The target is N-alpha-acetyltransferase 40 from Rhizoctonia solani: MPKSQIPRNRKPRAARPKRKLHELEVLAEKANQLSADELREIFEEYLPPPKLEGVKQDEKRTWTFVDGPTLKSTPEFKDQVWTLFEANMRDIYIQANDPDIPWDPLQKRKELEHRKARLVLVQTPDSLEAFCSFRFEAEEDENGDMRFLVYIYEIQVAQACRGTGIFRRILTALEGMCAELGVQVIMLTCFKCNAQALPIYAHLGFKEVQGESGTSQEFWKPISESTA

The starting binder is a nanobody (VHH): QVQLQESGGGLVQPGGSLRLSCAASGFTLSDYFTYWVRQAPEKGLEWVSTILRKTGITYYKDSVKGRFTVSRDNAKNTLYLQMNSLKPEDAAQYYCARLDSGDKPGVYRGQGTQVTVSS

A model of the two together, with the target as the first chain:
């Protein structure tokens, strides 16, 4: 079972007693040690080309990989990411009124700047068109079976750039990168009040995690054993 | 039937070299995430090295960096681990592994091959 009943903002675990790491935990630790350049190289192998009508706009784009600490120390990137996130999500957070995932700018900034956070920024000289924030994790399911997974914390596209295929290109490349790295599952959480986003995830093959939350829905998608 | 068959182990002196092979059958090695693990007495499985299936980028446990080299020959459907400058702490049963994805998790390993380092 995927990690279905814990919001993505769950409290960090207490320090564990020493134990031998599960094989999948070791793989997740190694993924967390990959550099931004190494991730970019893998991601780019799976990035599909733009549609014909989008080629000129795509030529203006820079695809930038950073980790959370680099985001924190790079004011222009940090401000661009925050502005896009806030524009897309503030009203949705407030409408959802989720007791576990409140609108909390300080907490969200810490989440985006976390040492394990990985970000893809899609930029032009004039703006940030999209970003995705994700993490590599290894977690036990309810039966105690370890899973190596990617959790998508944010995937945001500027309103002016929607309908250009950028969301699907990011997700496709992320799935290919996950398959390359041995990631078994991609997971994310979406607020139920986010009516535009919910059907997209189902259409893209994400399955609902069965759970208790009345305000949010967790999704998971198995990574294909062959991505060719 | 999916199978992995390790070979190339043996007895070497400290500082010696061995080349391990892992022949895969029943699947194409480069379609899956594959890696080397080892198990010494009194220890659990310990990841050693990975070569990524498409990009060919390699990763190593810190204690073996610079001494071990992982490679893959797609024509022979075989994964290799070249082990140089062997130390007593490298002595273990070595396995190659294939990791399955998604909602049917599985790790396929062969029977392993023994590496013994003694002076």
């Amino acid at each position: 079972m995927p990690k279905s009943q814990i919001p993505r903002n769950r409290k960090p675990r207490a320090a564990r007693p020493k134990r031998k790491l599960h094989e999948l935990e070791v793989l997740a630790e190694k993924a967390n040690q990959l550099s931004a350049d190494e991730l970019r190289e893998i991601f780019e192998e799976y990035l599909p080309p733009p549609k014909l009508e989008g080629v000129k706009q795509d030529e203006k784009r820079t695809w930038t990989f950073v980790d959370g600490p680099t985001l924190k120390s790079t004011p222009e990137f940090k401000d661009q990411v925050w502005t896009l996130f806030e524009a897309n999500m503030r009203d949705i957070y407030i409408q959802a009124n989720d007791p576990d995932i409140p609108w909390d700018p300080l907490q969200k900034r810490k989440e985006l700047e976390h040492r394990k956070a990985r970000l893809v920024l899609v930029q032009t000289p004039d703006s940030l068109e999209a970003f995705c924030s994700f993490r590599f994790e290894a977690e036990e399911d309810e039966n105690g079976d370890m899973r190596f997974l990617v959790y998508i914390y944010e995937i945001q596209v500027a309103q002016a750039c929607r309908g250009t295929g950028i969301f699907r290109r990011i997700l496709t490349a992320l799935e290919g990168m996950c398959a390359e790295l041995g990631v078994q599952v991609i997971m994310l959480t979406c607020f139920k009040c986010n009516a535009q986003a919910l059907p997209i995830y189902a259409h893209l093959g994400f399955k609902e995690v069965q759970g208790e939350s009345g305000t949010s829905q967790e999704f998971w998608k198995p990574i294909s054993e062959s991505t060719a | 039937q999916v199978q992995l068959q390790e070979s190339g182990g043996g007895l070497v002196q400290p500082g010696g070299s061995l080349r391990l092979s892992c022949a895969a059958s029943g699947f194409t090695l480069s379609d899956y995430f594959t890696y080397w693990v080892r198990q010494a007495p009194e220890k659990g499985l310990e990841w050693v090295s990975t070569i990524l299936r498409k990009t060919g980028i390699t990763y190593y446990k810190d204690s073996v960096k610079g001494r071990f080299t992982v490679s893959r020959d797609n024509a022979k459907n075989t994964l290799y681990l070249q082990m140089n400058s062997l130390k007593p702490e490298d002595a273990a049963q070595y396995y190659c592994a294939r990791l399955d994805s998604g909602d049917k998790p599985g790790v396929y390993r062969g029977q392993g091959t023994q590496v013994t380092v003694s002076s």

Residues are numbered sequentially along each chain, rather than by an antibody scheme. The site combines helices and loops of the target, where the hydrophobic side chains of L24, L27, L34, I42 and L181 lie among charged ones such as E23, E41, E180, K207 and E225. In the starting complex, the binder's CDR1 rests on target L27, L181 and G182, its CDR2 gathers around target E180, and its CDR3 reaches the target loops bearing Q184, K207 and I223. The binder's framework also takes part, with W47 against target V26, L27 and K30, and R109 paired with target E23. All structures and outcomes described here are computed predictions, judged at the interface rather than measured.

The first trial makes the change D100S in CDR3, and the modelled interface improves. The binder's aspartate forms a backbone hydrogen bond to target Q184, but it also holds a negative charge close to target E225. Serine only grazes Q184, and binder P105 gains a contact with target D145. Relief of the repulsion between two carboxylates probably outweighs the lost bond. D100S is carried forward.

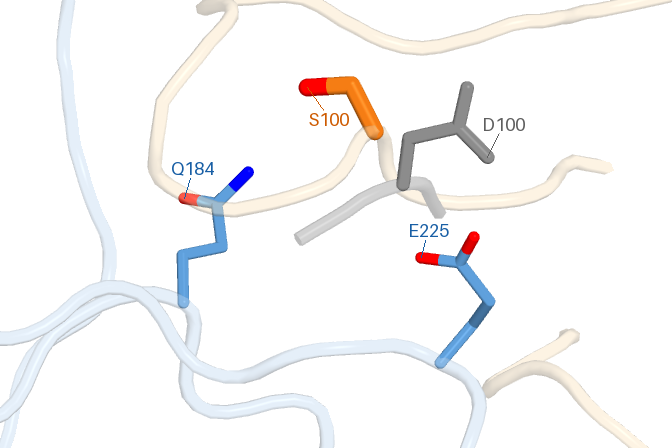
D100S beside target Q184 and E225, with the old side chain in gray, the new one in orange and target residues in blue. In every panel, a dashed line is a polar contact in that particular model; the text counts only contacts that most of the models share.

The second trial combines L52G and I57R in CDR2 with the reversion S100D, and is predicted to be deleterious relative to the best design so far. Glycine gives up the leucine's packing against target I42, E180 and L181, while D100 again sits near target E225. On the favorable side, R57 forms a salt bridge with target E41. Lost packing and renewed repulsion plausibly cost more than this pair returns, although the three effects cannot be separated. None of the changes is kept.

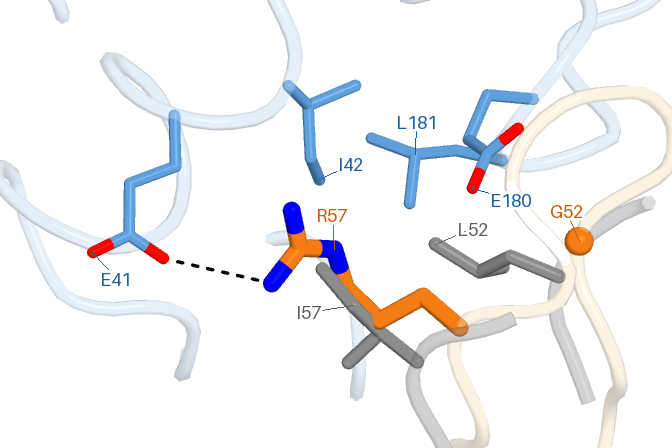
I57R and L52G with target E41, I42, E180 and L181.

With L52E in CDR2 and D103E and K104P in CDR3, the modelled interface deteriorates sharply. Beforehand, L52 lies against target I42, E180 and L181, D103 rests on target P222, and K104 has no consistent partner. The variant cannot be placed reliably on the target, so its contacts are unknown. A carboxylate next to target E180 is one suspect and a proline that constrains CDR3 is another. All three changes are dropped.

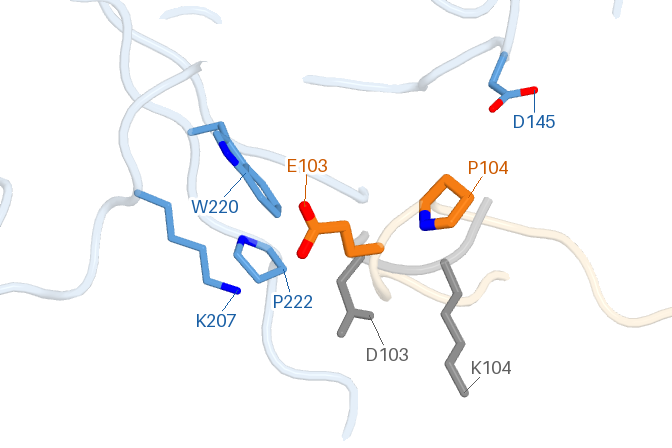
D103E and K104P with target D145, K207, W220 and P222.

P105R, alone in CDR3, is predicted to be deleterious. The proline lies against target D145, and although arginine could in principle pair with that acid, it finds no lasting contact. The change seems to surrender both a small packing surface and the ring's restraint on the loop, so proline stays.

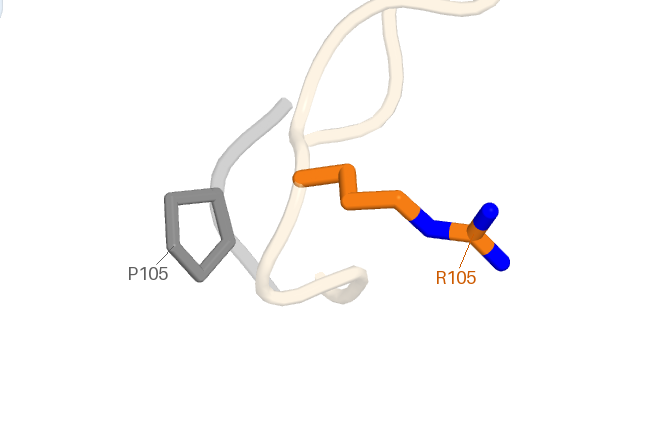
P105R, with the old binder laid onto the new pose and no target residue near enough to be drawn.

The next trial, T55Y in CDR2, is predicted to be strongly deleterious. Threonine packs against target E180 and hydrogen-bonds to it through both backbone and side chain. With tyrosine, no dependable binding pose emerges. Both residues carry a hydroxyl, but tyrosine holds it at the far end of a bulky ring, which probably cannot reproduce this close grip on the carboxylate. T55 is retained.

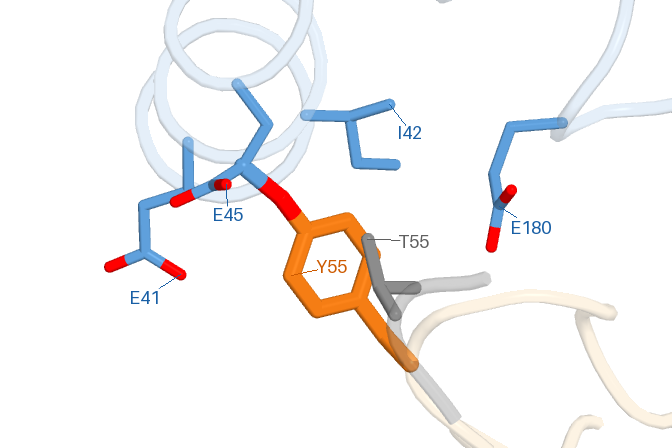
T55Y among target E41, I42, E45 and E180.

When I57K is made in CDR2, the modelled interface improves. Isoleucine only brushes target E41 and I42, whereas lysine forms a salt bridge with E41. A long, positively charged side chain appears to suit this acidic stretch of helix, and little packing is sacrificed to install it. Arginine makes the same pair in the second trial, which suggests that the loss there comes from its companion changes. The best design so far now carries D100S and I57K.

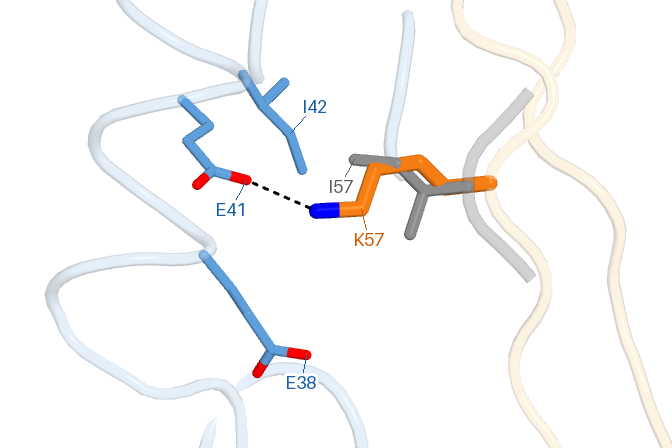
I57K beside target E38, E41 and I42.

F33Y in CDR1 is predicted to be deleterious. Both rings lie against target L27, L181 and G182, so the contacts do not explain the difference. One possibility is that the added hydroxyl is poorly accommodated beside this largely nonpolar patch. The change is set aside.

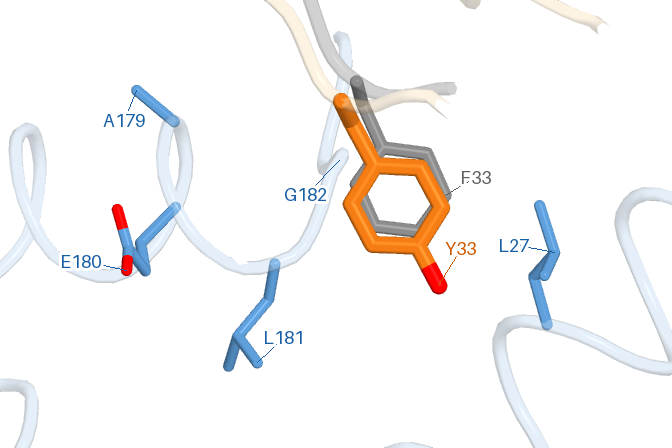
F33Y with target L27, A179, E180, L181 and G182.

At the same position, F33A makes the modelled interface deteriorate markedly. Alanine loses target L27 and retains only glancing contact with target E180, L181 and G182. Binder L99 also shifts, leaving target G182 and meeting target F148. Taken with the tyrosine result, this suggests that the patch favors a side chain that is both large and wholly nonpolar. F33 remains.

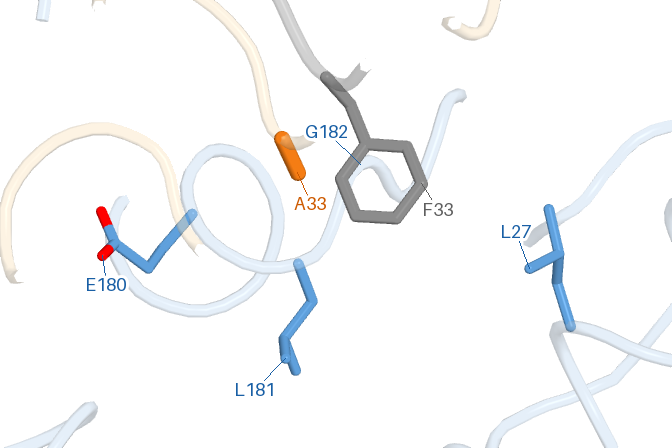
F33A with target L27, E180, L181 and G182.

R53Y in CDR2 is predicted to be strongly deleterious. Arginine rests on target A179, while tyrosine rests on both A179 and E180, and binder L52 gains packing against target I42. These contacts do not account for the loss. Removing a positive charge near target E180 and E225 may matter more than the added packing, and arginine is kept.

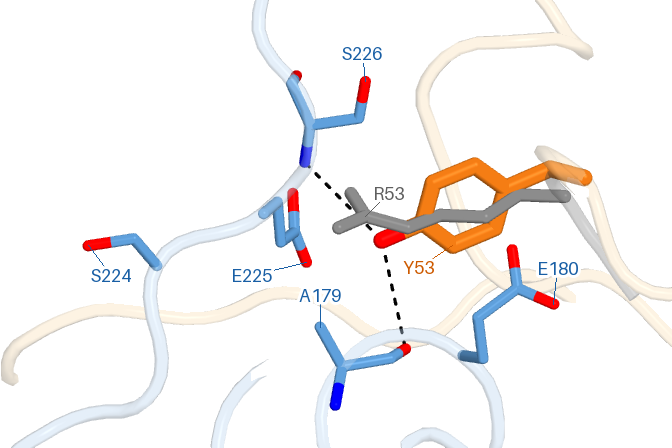
R53Y near target A179, E180, S224, E225 and S226.

The tenth trial joins T55S and Y59F in CDR2 with A97L in CDR3, and the modelled interface deteriorates greatly. In the best design so far, T55 hydrogen-bonds to target E180, Y59 lies on target L34, and A97 just reaches target E23. The variant has no trustworthy placement. It loses a methyl group at 55 and a hydroxyl at 59 and gains bulk at 97, any of which could be responsible. The set is discarded.

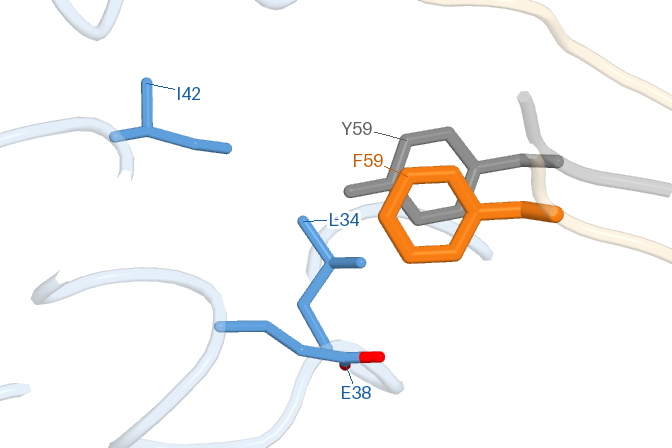
Y59F with target L34, E38 and I42.

P105S in CDR3 is predicted to be deleterious. At this stage the proline lies against target Q184. Serine instead hydrogen-bonds to target D145 and packs against D145 and R147, but the salt bridge from binder D103 to target K207 disappears. Since arginine also fares worse here, proline may matter mainly for the shape it gives the loop, and it is again retained.

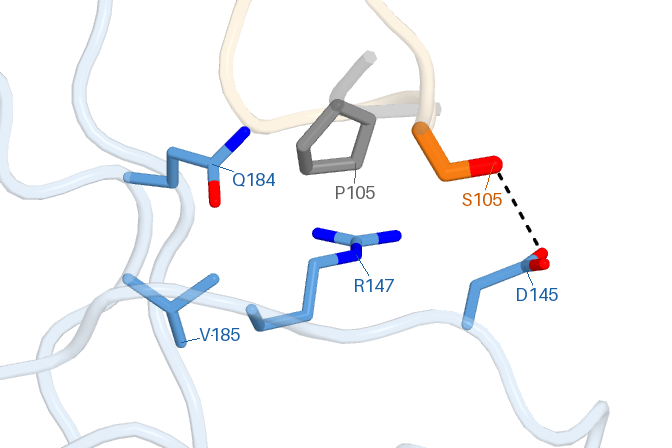
P105S with target D145, R147, Q184 and V185.

Three CDR3 changes, S101G, D103E and V107I, are together predicted to be beneficial. S101 only skims target Q184, I223 and E225, whereas glycine makes a backbone hydrogen bond to E225, perhaps because it allows a conformation that serine disfavors. E103 preserves the salt bridge with target K207. I107 keeps the valine's contact with target L24 and extends to target E23. No single change can be given the credit, and all three enter the best design so far.

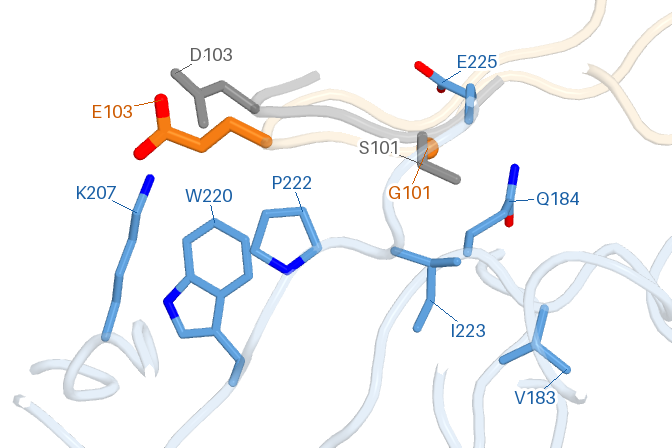
S101G and D103E with target residues including Q184, K207, I223 and E225.

With L52K in CDR2, the modelled interface deteriorates severely. Leucine packs against target E180 and L181, and the lysine variant yields no reliable pose. Although a positive charge might seem a match for E180, this position probably needs nonpolar contact with L181 and the aliphatic part of the glutamate, where a charged group would be costly to bury. Leucine stays.

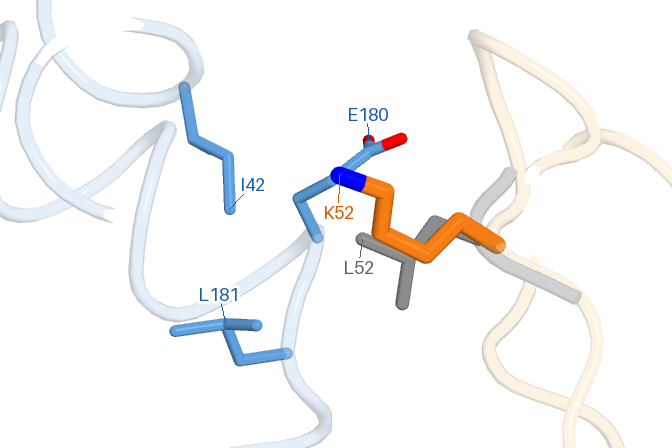
L52K beside target I42, E180 and L181.

The neighboring change R53V is predicted to be deleterious. Arginine lies along target A179 and E180, which the shorter valine hardly reaches. Lost reach cannot be the general explanation at this position, because tyrosine makes those contacts and still fares poorly. Both replacements remove a positive charge from acidic surroundings, which is the likelier common cause. R53 is kept.

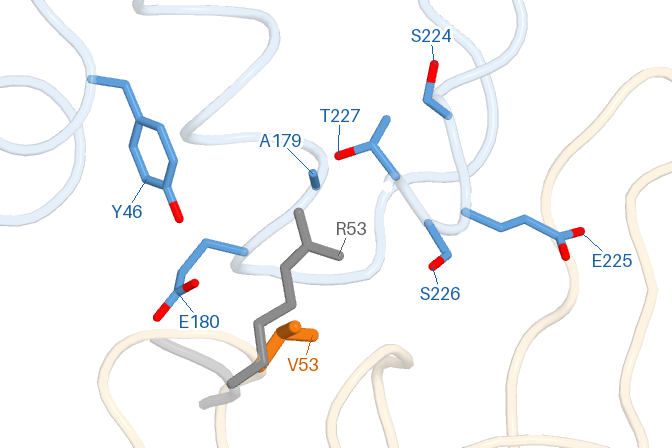
R53V with target residues including Y46, A179, E180 and E225.

L52I, combined with the CDR3 reversions S100D and E103D, is predicted to be strongly deleterious. Isoleucine keeps contact with target E180 but loses L181. Binder T55 loses its hydrogen bonds to target E180, although binder R53 gains one through its backbone. D100 bonds to target Q184 as S100 does at this stage, but returns a negative charge to the vicinity of target E225. D103 still pairs with target K207, while binder I107 loses target E23. Isoleucine's branch next to the backbone may disturb CDR2 and add to the cost of the repulsion, but the trial does not isolate it. None of these changes is adopted.

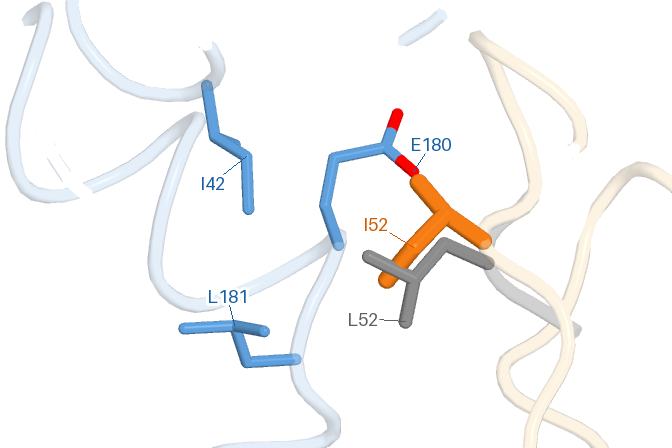
L52I beside target I42, E180 and L181.

When L52H is made alone, the modelled interface deteriorates steeply. Leucine's packing against target E180 and L181 gives way to a complex too uncertain for contacts to be assigned. A flat, polar ring is presumably a poor substitute for an aliphatic side chain here, in keeping with the losses in every other trial that replaces L52. The change is not kept.

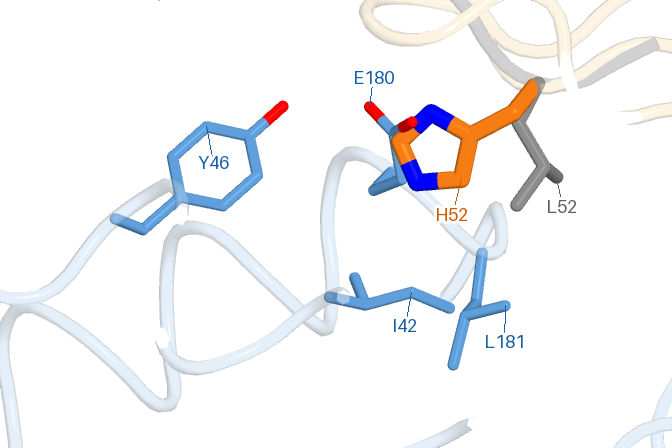
L52H, with the variant laid onto the earlier design's pose, beside target I42, Y46, E180 and L181.

The best design overall comes from the twelfth trial and carries I57K, D100S, S101G, D103E and V107I. Its modelled interface is far better than that of the starting design, and is predicted with moderate confidence.

Its sequence is: QVQLQESGGGLVQPGGSLRLSCAASGFTLSDYFTYWVRQAPEKGLEWVSTILRKTGKTYYKDSVKGRFTVSRDNAKNTLYLQMNSLKPEDAAQYYCARLSGGEKPGIYRGQGTQVTVSS

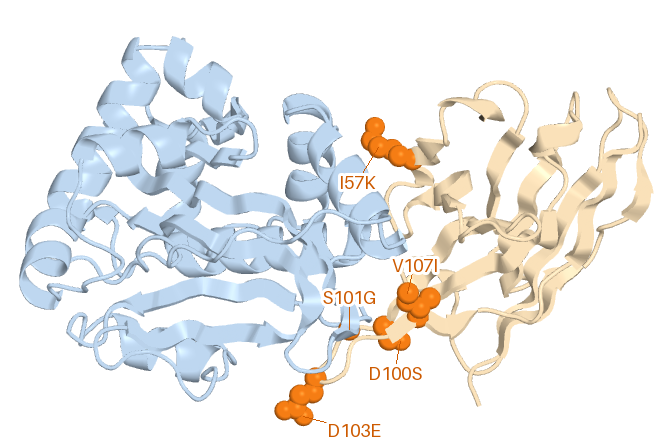
The whole final complex, with the target in pale blue, the binder in pale orange and the side chains that differ from the start as orange spheres.

For this target, the predictions favor a nonpolar center with closely fitted polar contacts around it. Binder F33 covers target L27, L181 and G182, and binder L52 lies against target E180 and L181. Target E180 is also held by the backbone of binder K54 and by the small, hydroxyl-bearing T55. Long, positive side chains suit binder positions 53 and 57, near target E180 and E41. Binder Y32, Y35, W47, L99 and R109 contribute further contacts, but their preferences are untested.

In CDR3, the favored combination has small, uncharged residues at 100 and 101, whose backbones bond to target Q184 and E225, together with an acid at 103 for target K207, proline at 105 and an aliphatic side chain at 107 against target L24. The predictions argue against a negative charge at binder position 100, polar or charged replacements at 52, a much smaller or hydroxylated side chain at 33, a bulky ring at 55, and loss of the charge at 53 or the proline at 105, even when the replacement makes new contacts.